Scientist: The target is a thioesterase from Bacteroidota, with this sequence: MYTAETIIRVRYSETDQMGYVYYGNYGQYYEVSRVEAMRNLGLPYKMVEEKGYIMPVVSMYVKYIKPAFYDDLLTLKTSIKELPNMRIKYDYEIFNEKKLLINYGETVHAFVKINVGKPFPAPEWLLEKLQPFF

The starting design is a 63-residue minibinder: MTFAERFLEIFLRTIRKHGMSSEPAKHLFEFAQEIVEIAKNEGNDEVREFWEGLAEEVKKMMQ

Modelled complex:
């Protein structure tokens, strides 16, 4: 499988007045993590767009184990555990500074050709980048 | 602005800028409706709301 990690520090704007990260903000943390995972794979999303694709989310879930707080340093881990076909699935894990898992989830994305507007199979240039990990 | 909102913006801008026929918009509208139904059945409000908004914007382009 392919795995990548990114570190973020929780900003004040991402939290409520009690300093708790808004539960709705974890989707944005997942986004940060998968953007960097794709960059580390050699396929930043700008390049995906230049190749004529967008990868919109078609399903998502989030499991909240423990809260994160303002100024926490979080490790965001993204994994691709399966070679994609019509969909790509990202699995996410978020760890705090104590290496405790505080959140996990998944997103599933389609591959949509911009000029056609409908889903297509995973592009060969993506499969070529992923193949070494499978 | 979320990454999902960025994708929607880029896709719609590209279609409008290039003066594409309504066929890509029709395809995307049909796909969005399929995902909305799946999201309703799964109780996934975030995905449903995103695709409902996208479908509405695409429908405007078809008119």

How does it sit on the target?

Colleague: Every structure and binding effect here is computed, not measured. The binder has three helices. On the first, Phe3 lies against target Glu31, Val35 and Tyr45, Ile10 meets Glu49, and Thr14 meets Ile114. On the second, Pro24, His27 and Leu28 follow the target loop from Asn115 to Lys118, Phe31 rests on Ala110, Val112 and Pro119, and Ile35 touches Val58. Binder Asn44, in a loop, and Val47 and Trp51, on the third helix, line the target's stretch from Pro56 to Met60.

Scientist: T2N/F7Y/L28R would impair recognition of the target. True?

Colleague: True, recognition is predicted to suffer. Binder Thr2 and Phe7 originally just graze target Glu31 and Pro56, respectively, while Leu28 shares a backbone hydrogen bond with target Gly117. The variant has no reliable placement, and no single change can be blamed.

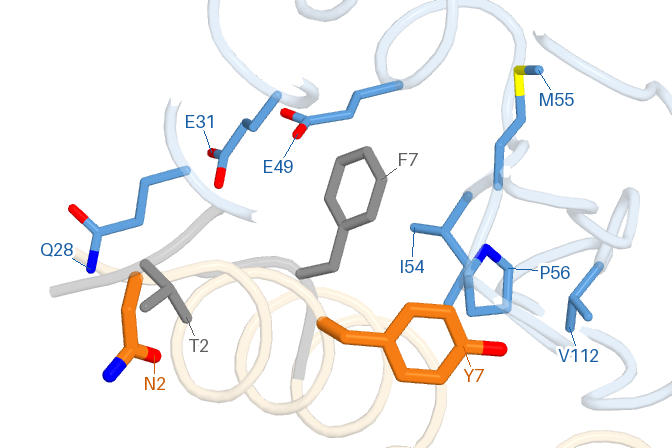
F7Y and T2N laid onto the earlier pose, with old side chains gray, new ones orange, and target residues including Glu31 and Pro56 blue. Throughout, dashed lines are the polar contacts of just the one model drawn; only those that persist from model to model count as bonds in the text.

Scientist: What does L28R alone do to affinity?

Colleague: It leaves predicted affinity about the same. The arginine loses leucine's contact with target Gly117 and finds no lasting partner, and the binder sits differently. These contacts don't explain the even result, and the starting design stays.

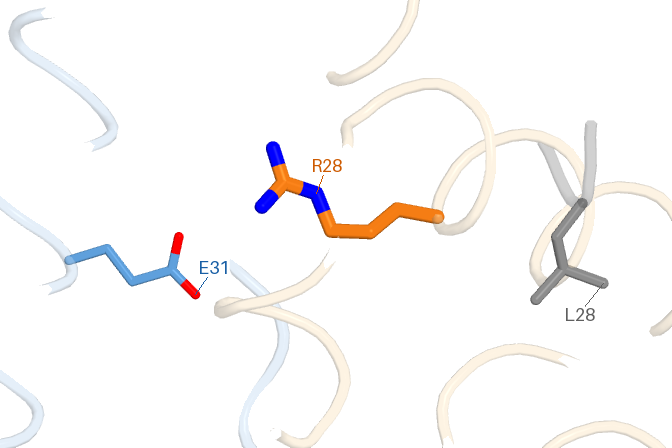
L28R, with the old binder laid onto the new pose and target Glu31 drawn.

Scientist: Which direction does affinity move with H27F?

Colleague: Downward, in the prediction. Binder His27 hydrogen-bonds to the backbone of target Val116 and leans on Gly117 and Lys118. Phenylalanine offers a ring but cannot make that bond, which may be why no convincing pose emerges.

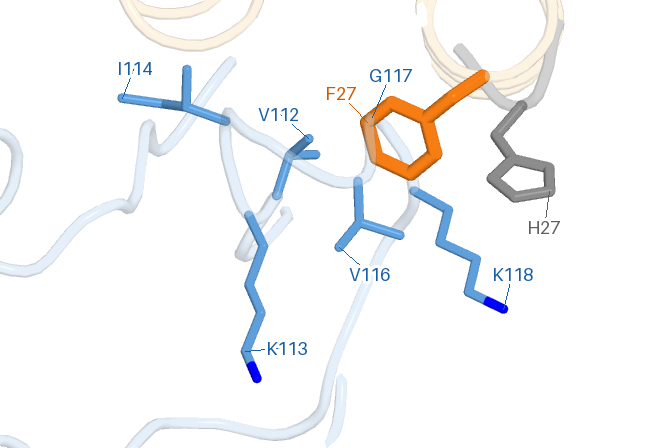
H27F laid onto the earlier pose, beside target Val116, Gly117 and Lys118.

Scientist: With H27A/F31M/E42A, is binding tightened or loosened?

Colleague: Loosened, by the look of the prediction. Helix 2 gives up the histidine that bonds to target Val116, the ring that covers Ala110, Val112 and Pro119, and a glutamate that brushes Ser59. The variant's position is uncertain, and it doesn't separate the three effects.

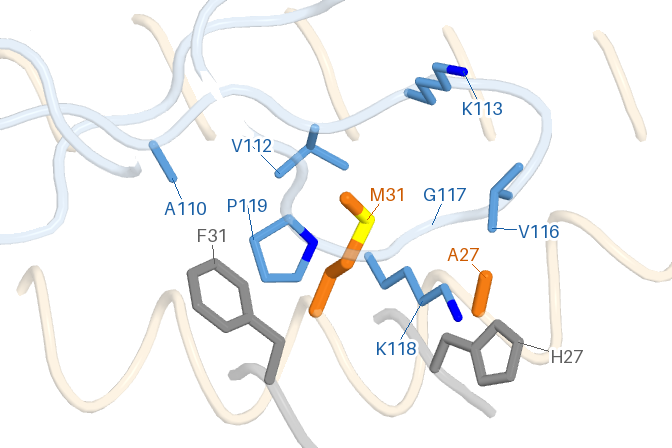
F31M and H27A laid onto the earlier pose, near target Ala110, Val112, Val116 and Pro119.

Scientist: Does binding get worse or better with F31E?

Colleague: Worse is the expectation. The binder's aromatic ring gives way to a charged group facing target Ala110, Val112 and Pro119. Burying a charge on that nonpolar patch is probably costly, though there is no dependable pose to inspect.

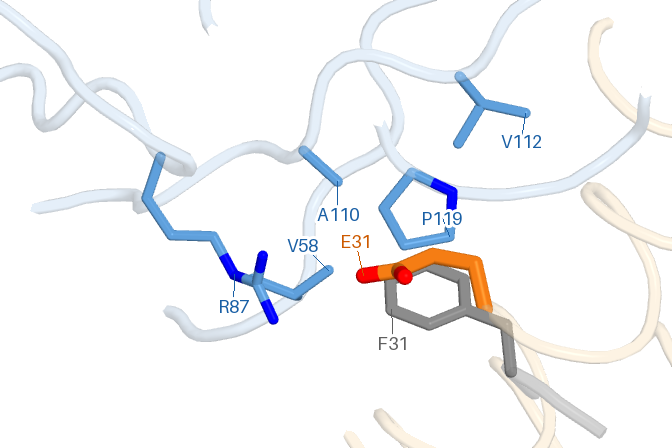
F31E laid onto the earlier pose, near target Ala110, Val112 and Pro119.

Scientist: H27A by itself would impair recognition. True?

Colleague: True, modelled recognition is impaired, and the binder cannot be placed with confidence. Both alanine and phenylalanine lack histidine's side-chain hydrogen bonding, which suggests that the link to target Val116 matters.

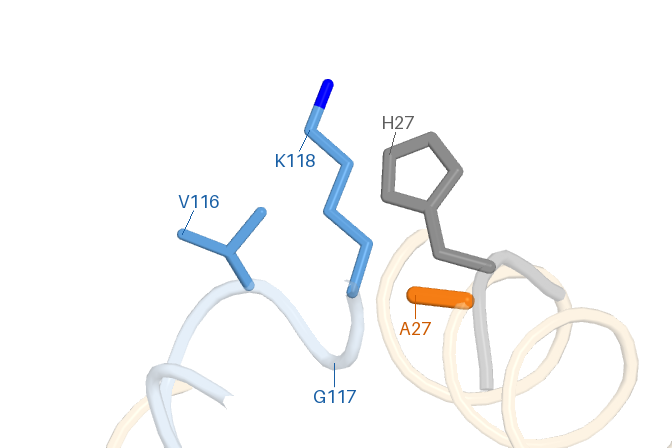
H27A laid onto the earlier pose, beside target Val116, Gly117 and Lys118.

Scientist: What does I35M do to affinity?

Colleague: It raises predicted affinity greatly. This helix 2 residue still touches target Val58, but the binder shifts, and helix 1 gains contacts: Phe3 with target Met60, Phe7 with Glu31, and Phe11 with Met55. Flexible, unbranched methionine may permit a better seating than isoleucine. This becomes the best design so far.

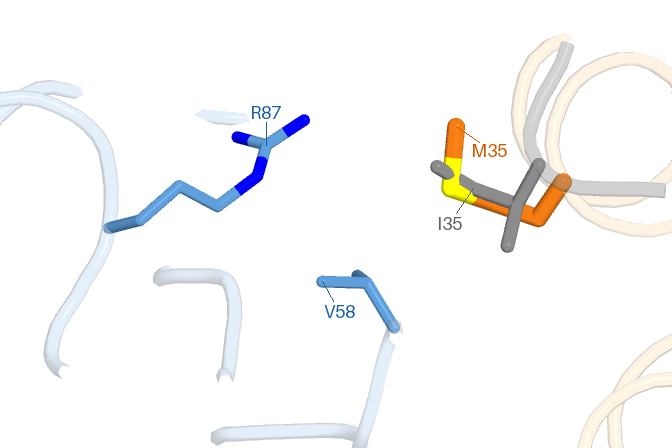
I35M with target Val58 and Arg87.

Scientist: Which way does affinity move when T14V is added?

Colleague: Upward, as computed. In the shifted pose, Thr14 on binder helix 1 hydrogen-bonds to target Glu49 and lies against both it and Ile54. Valine loses the bond but keeps both neighbours, so nonpolar contact may be worth more here than the hydroxyl. T14V is kept.

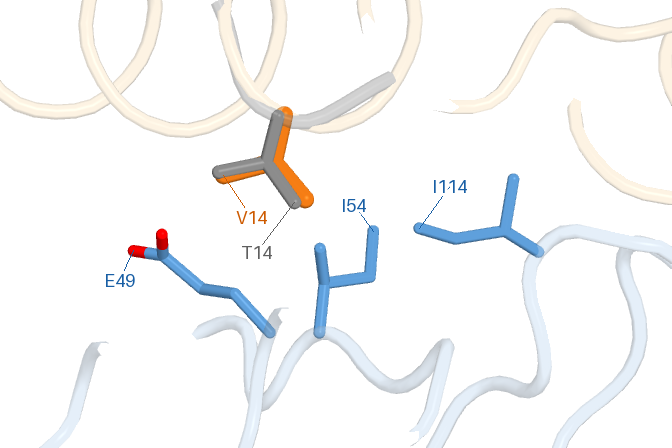
T14V with target Glu49, Ile54 and Ile114.

Scientist: With P24E, is binding tightened or loosened?

Colleague: Loosened, going by the prediction. Glutamate touches target Asn115 and Val116 just as proline does, so the contacts don't explain it. Proline's rigidity may help shape the beginning of binder helix 2.

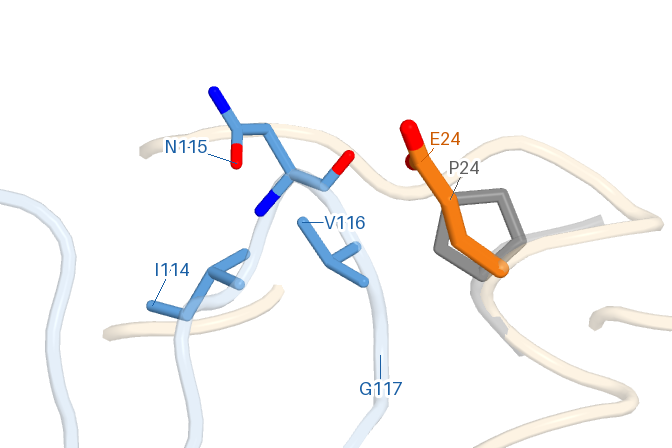
P24E with target Asn115 and Val116.

Scientist: Does binding get worse or better with F3Q/L28H/V47W?

Colleague: Far worse, the prediction says. In the best design so far, Phe3 has no stable partner, Leu28 meets target Gly117, and Val47 lies along Val57, Val58 and Ser59. Tryptophan might crowd that stretch, but with three changes and no trustworthy pose, the cause stays open.

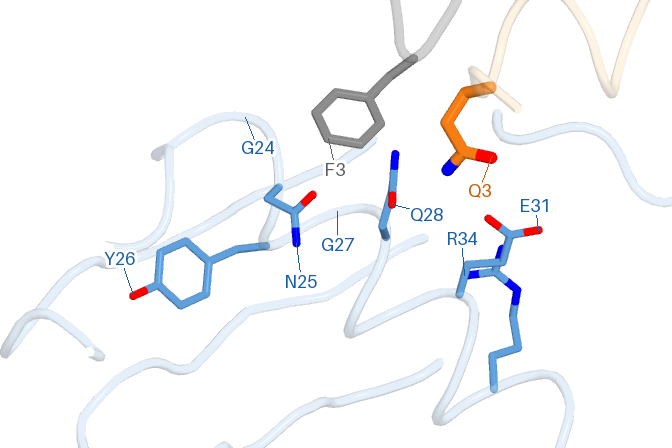
F3Q laid onto the earlier pose, near target Gly27, Gln28 and Glu31.

Scientist: V14M/H18Y/V47N would impair recognition. True?

Colleague: True, and the predicted loss is large. On helix 1, Met14 adds contacts with target Gly52 and Ile114, and Tyr18 bonds to the backbone of Glu50 as well as histidine's partner, Glu49. Binder Phe11 and Ile15 trade target Met55 and Ile54 for Ile114, and Phe7 leaves Glu31. On helix 3, Asn47 only grazes target Val57, giving up valine's wider packing. That loss could outweigh the gains, but V47N isn't tested alone.

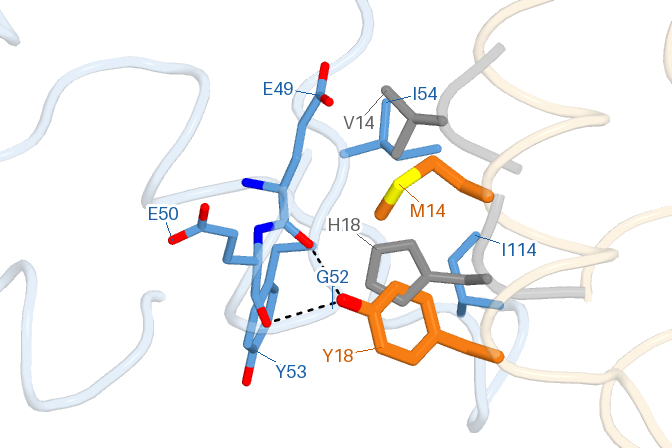
H18Y and V14M with target Glu49, Glu50, Gly52, Ile54 and Ile114.

Scientist: What does F31M alone do to affinity?

Colleague: It sharply reduces computed affinity. Methionine keeps target Val112 and Pro119 but loses Ala110. Binder Val14 gains target Ile114, while His18 loses it and Ile15 loses Ile54. In this design, the ring may help seat helix 1 as well, and Phe31 stays.

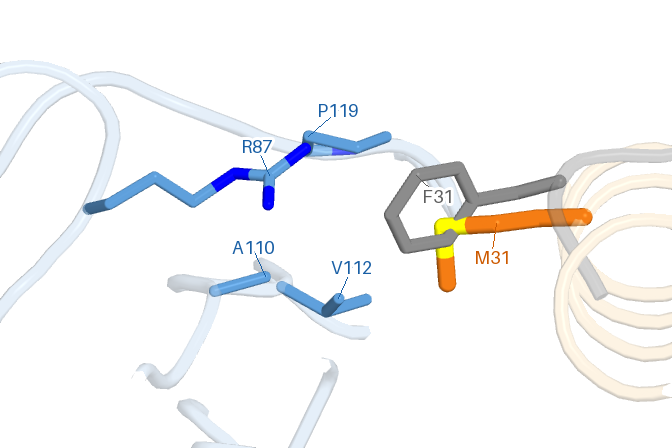
F31M with target Ala110, Val112 and Pro119.

Scientist: Which direction does affinity move with F11I?

Colleague: Upward, in the prediction. Binder Phe11 spans target Ile54, Met55 and Pro56, whereas isoleucine touches only Ile54. However, binder Phe7 moves from target Glu31 to Pro56 and Val57, and Phe50 also gains Val57. A smaller side chain may let its neighbours settle closer. F11I is carried forward.

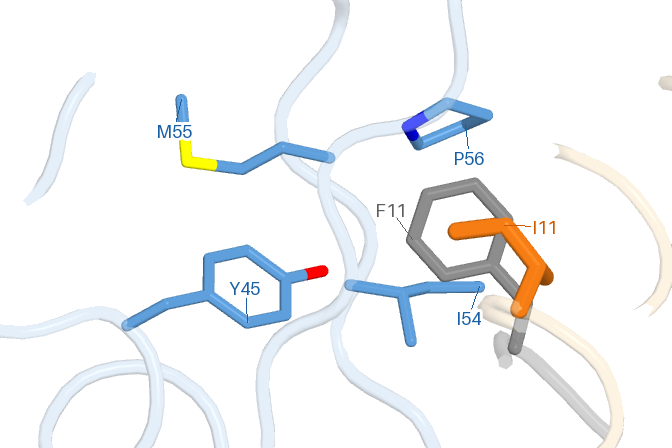
F11I with target Ile54, Met55 and Pro56.

Scientist: Does P24T tighten or loosen binding?

Colleague: It loosens it, as modelled. Threonine keeps the contacts with target Asn115 and Val116 and even adds a hydrogen bond to the Asn115 backbone. With both replacements losing, proline's constrained shape seems the likelier asset.

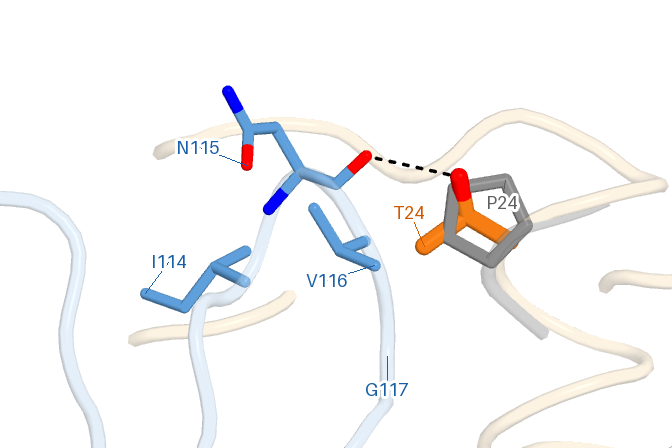
P24T with target Asn115 and Val116.

Scientist: Does binding get worse or better with F7Q/V14A/F31M?

Colleague: Better, according to the prediction. Binder Gln7 exchanges phenylalanine's contacts with target Pro56 and Val57 for a hydrogen bond to Glu31, a natural partner for an amide. Ala14 keeps target Glu49 but loses Ile54, and Met31 again loses Ala110. The new bond may compensate, but no change can be credited separately. Since F31M alone fares so poorly in an earlier design, its effect may depend on its surroundings. All three are kept.

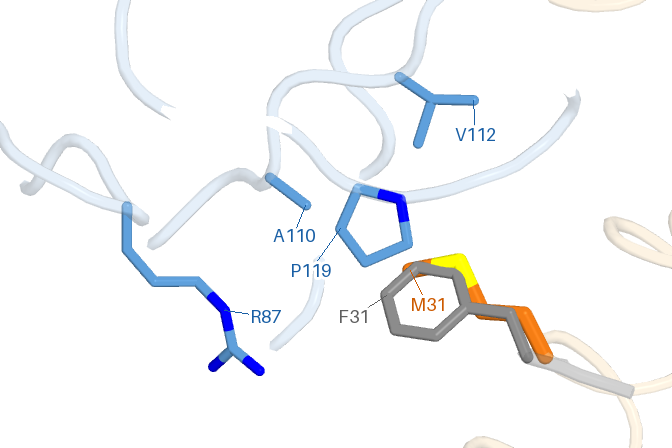
F31M with target Arg87, Ala110, Val112 and Pro119.

Scientist: H18R would impair recognition. True?

Colleague: Not true; predicted recognition stays about steady. Binder His18 bonds to the backbone of target Glu49 and touches Gly52 and Ile114. Arginine bonds to the Glu50 backbone instead and retains Ile114, apparently an even trade. His18 stays.

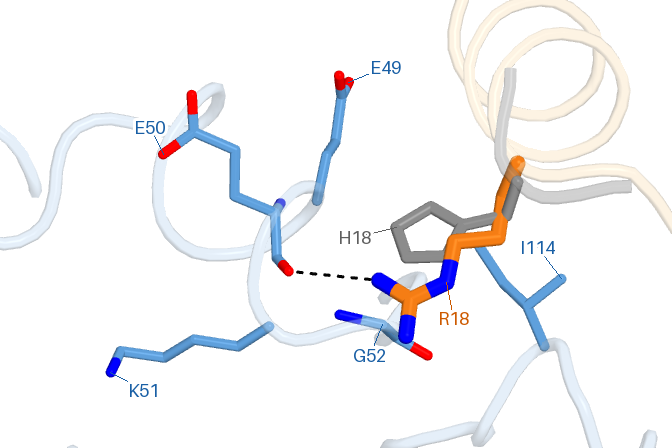
H18R with target Glu49, Glu50, Gly52 and Ile114.

Scientist: What does M31N do to affinity?

Colleague: It is expected to reduce it. The binder's shorter, polar asparagine keeps target Pro119 but loses Val112. As with glutamate at this position, a polar group seems ill suited to the nonpolar patch.

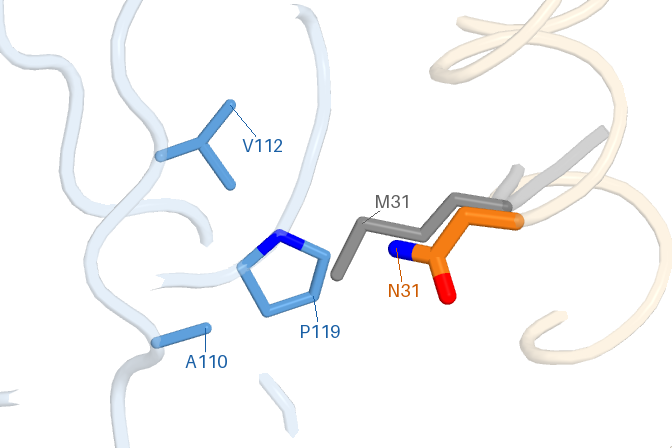
M31N with target Ala110, Val112 and Pro119.

Scientist: Which way does affinity move with R6Q?

Colleague: Hardly anywhere; predicted affinity stays put. Arg6, on binder helix 1, lies against target Gln28 and forms a salt bridge with Glu31, while glutamine only skims both. The bridge seems to add little, perhaps because water competes for the charges. Arg6 stays.

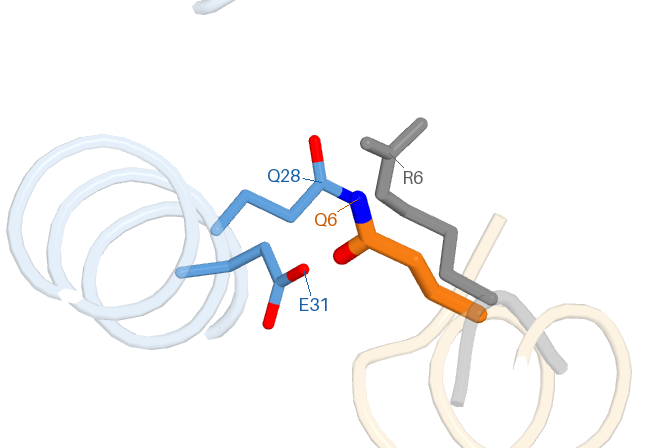
R6Q with target Gln28 and Glu31.

Scientist: Which design comes out best overall?

Colleague: The one carrying F7Q/F11I/T14A/F31M/I35M relative to the start. It is predicted to bind far better, with a confidently modelled interface. Its sequence is: MTFAERQLEIILRAIRKHGMSSEPAKHLFEMAQEMVEIAKNEGNDEVREFWEGLAEEVKKMMQ

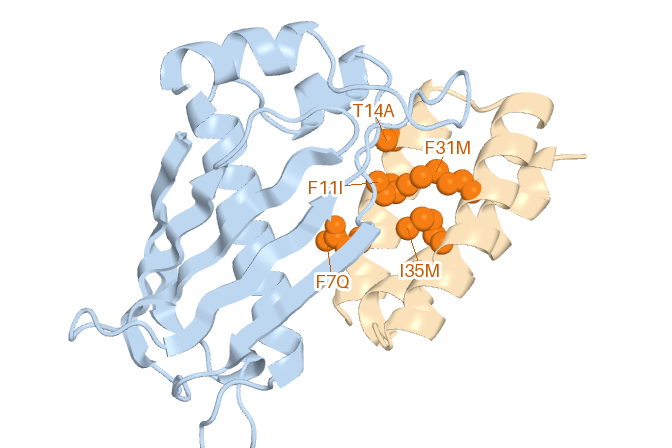
The final complex, with the target pale blue, the binder pale orange, and side chains that differ from the start as orange spheres.

Scientist: So what does this target want from a binder?

Colleague: The predictions favor nonpolar packing edged by hydrogen bonds to the target's backbone. On binder helix 2, that means rigid Pro24 and hydrogen-bonding His27 against the target loop around Val116, and flexible Met35 on Val58. Binder position 31 needs a nonpolar side chain over target Val112 and Pro119, though methionine comes out ahead only alongside Gln7 and Ala14.

On helix 1, they favor isoleucine over phenylalanine at 11, beside target Ile54, and a small nonpolar residue at 14, beside Glu49. Gln7 bonds to target Glu31 in the best combination, while position 6 tolerates glutamine and 18 tolerates arginine. Binder Asn44, Val47, Phe50 and Trp51 cover the target from Pro56 to Met60, although none is tested alone.

The predictions argue against replacing binder Pro24 or His27, against polar residues at 31 and, less certainly, against disturbing Val47. They also discourage judging a change by its added contacts, since the fit of the whole binder appears to matter more.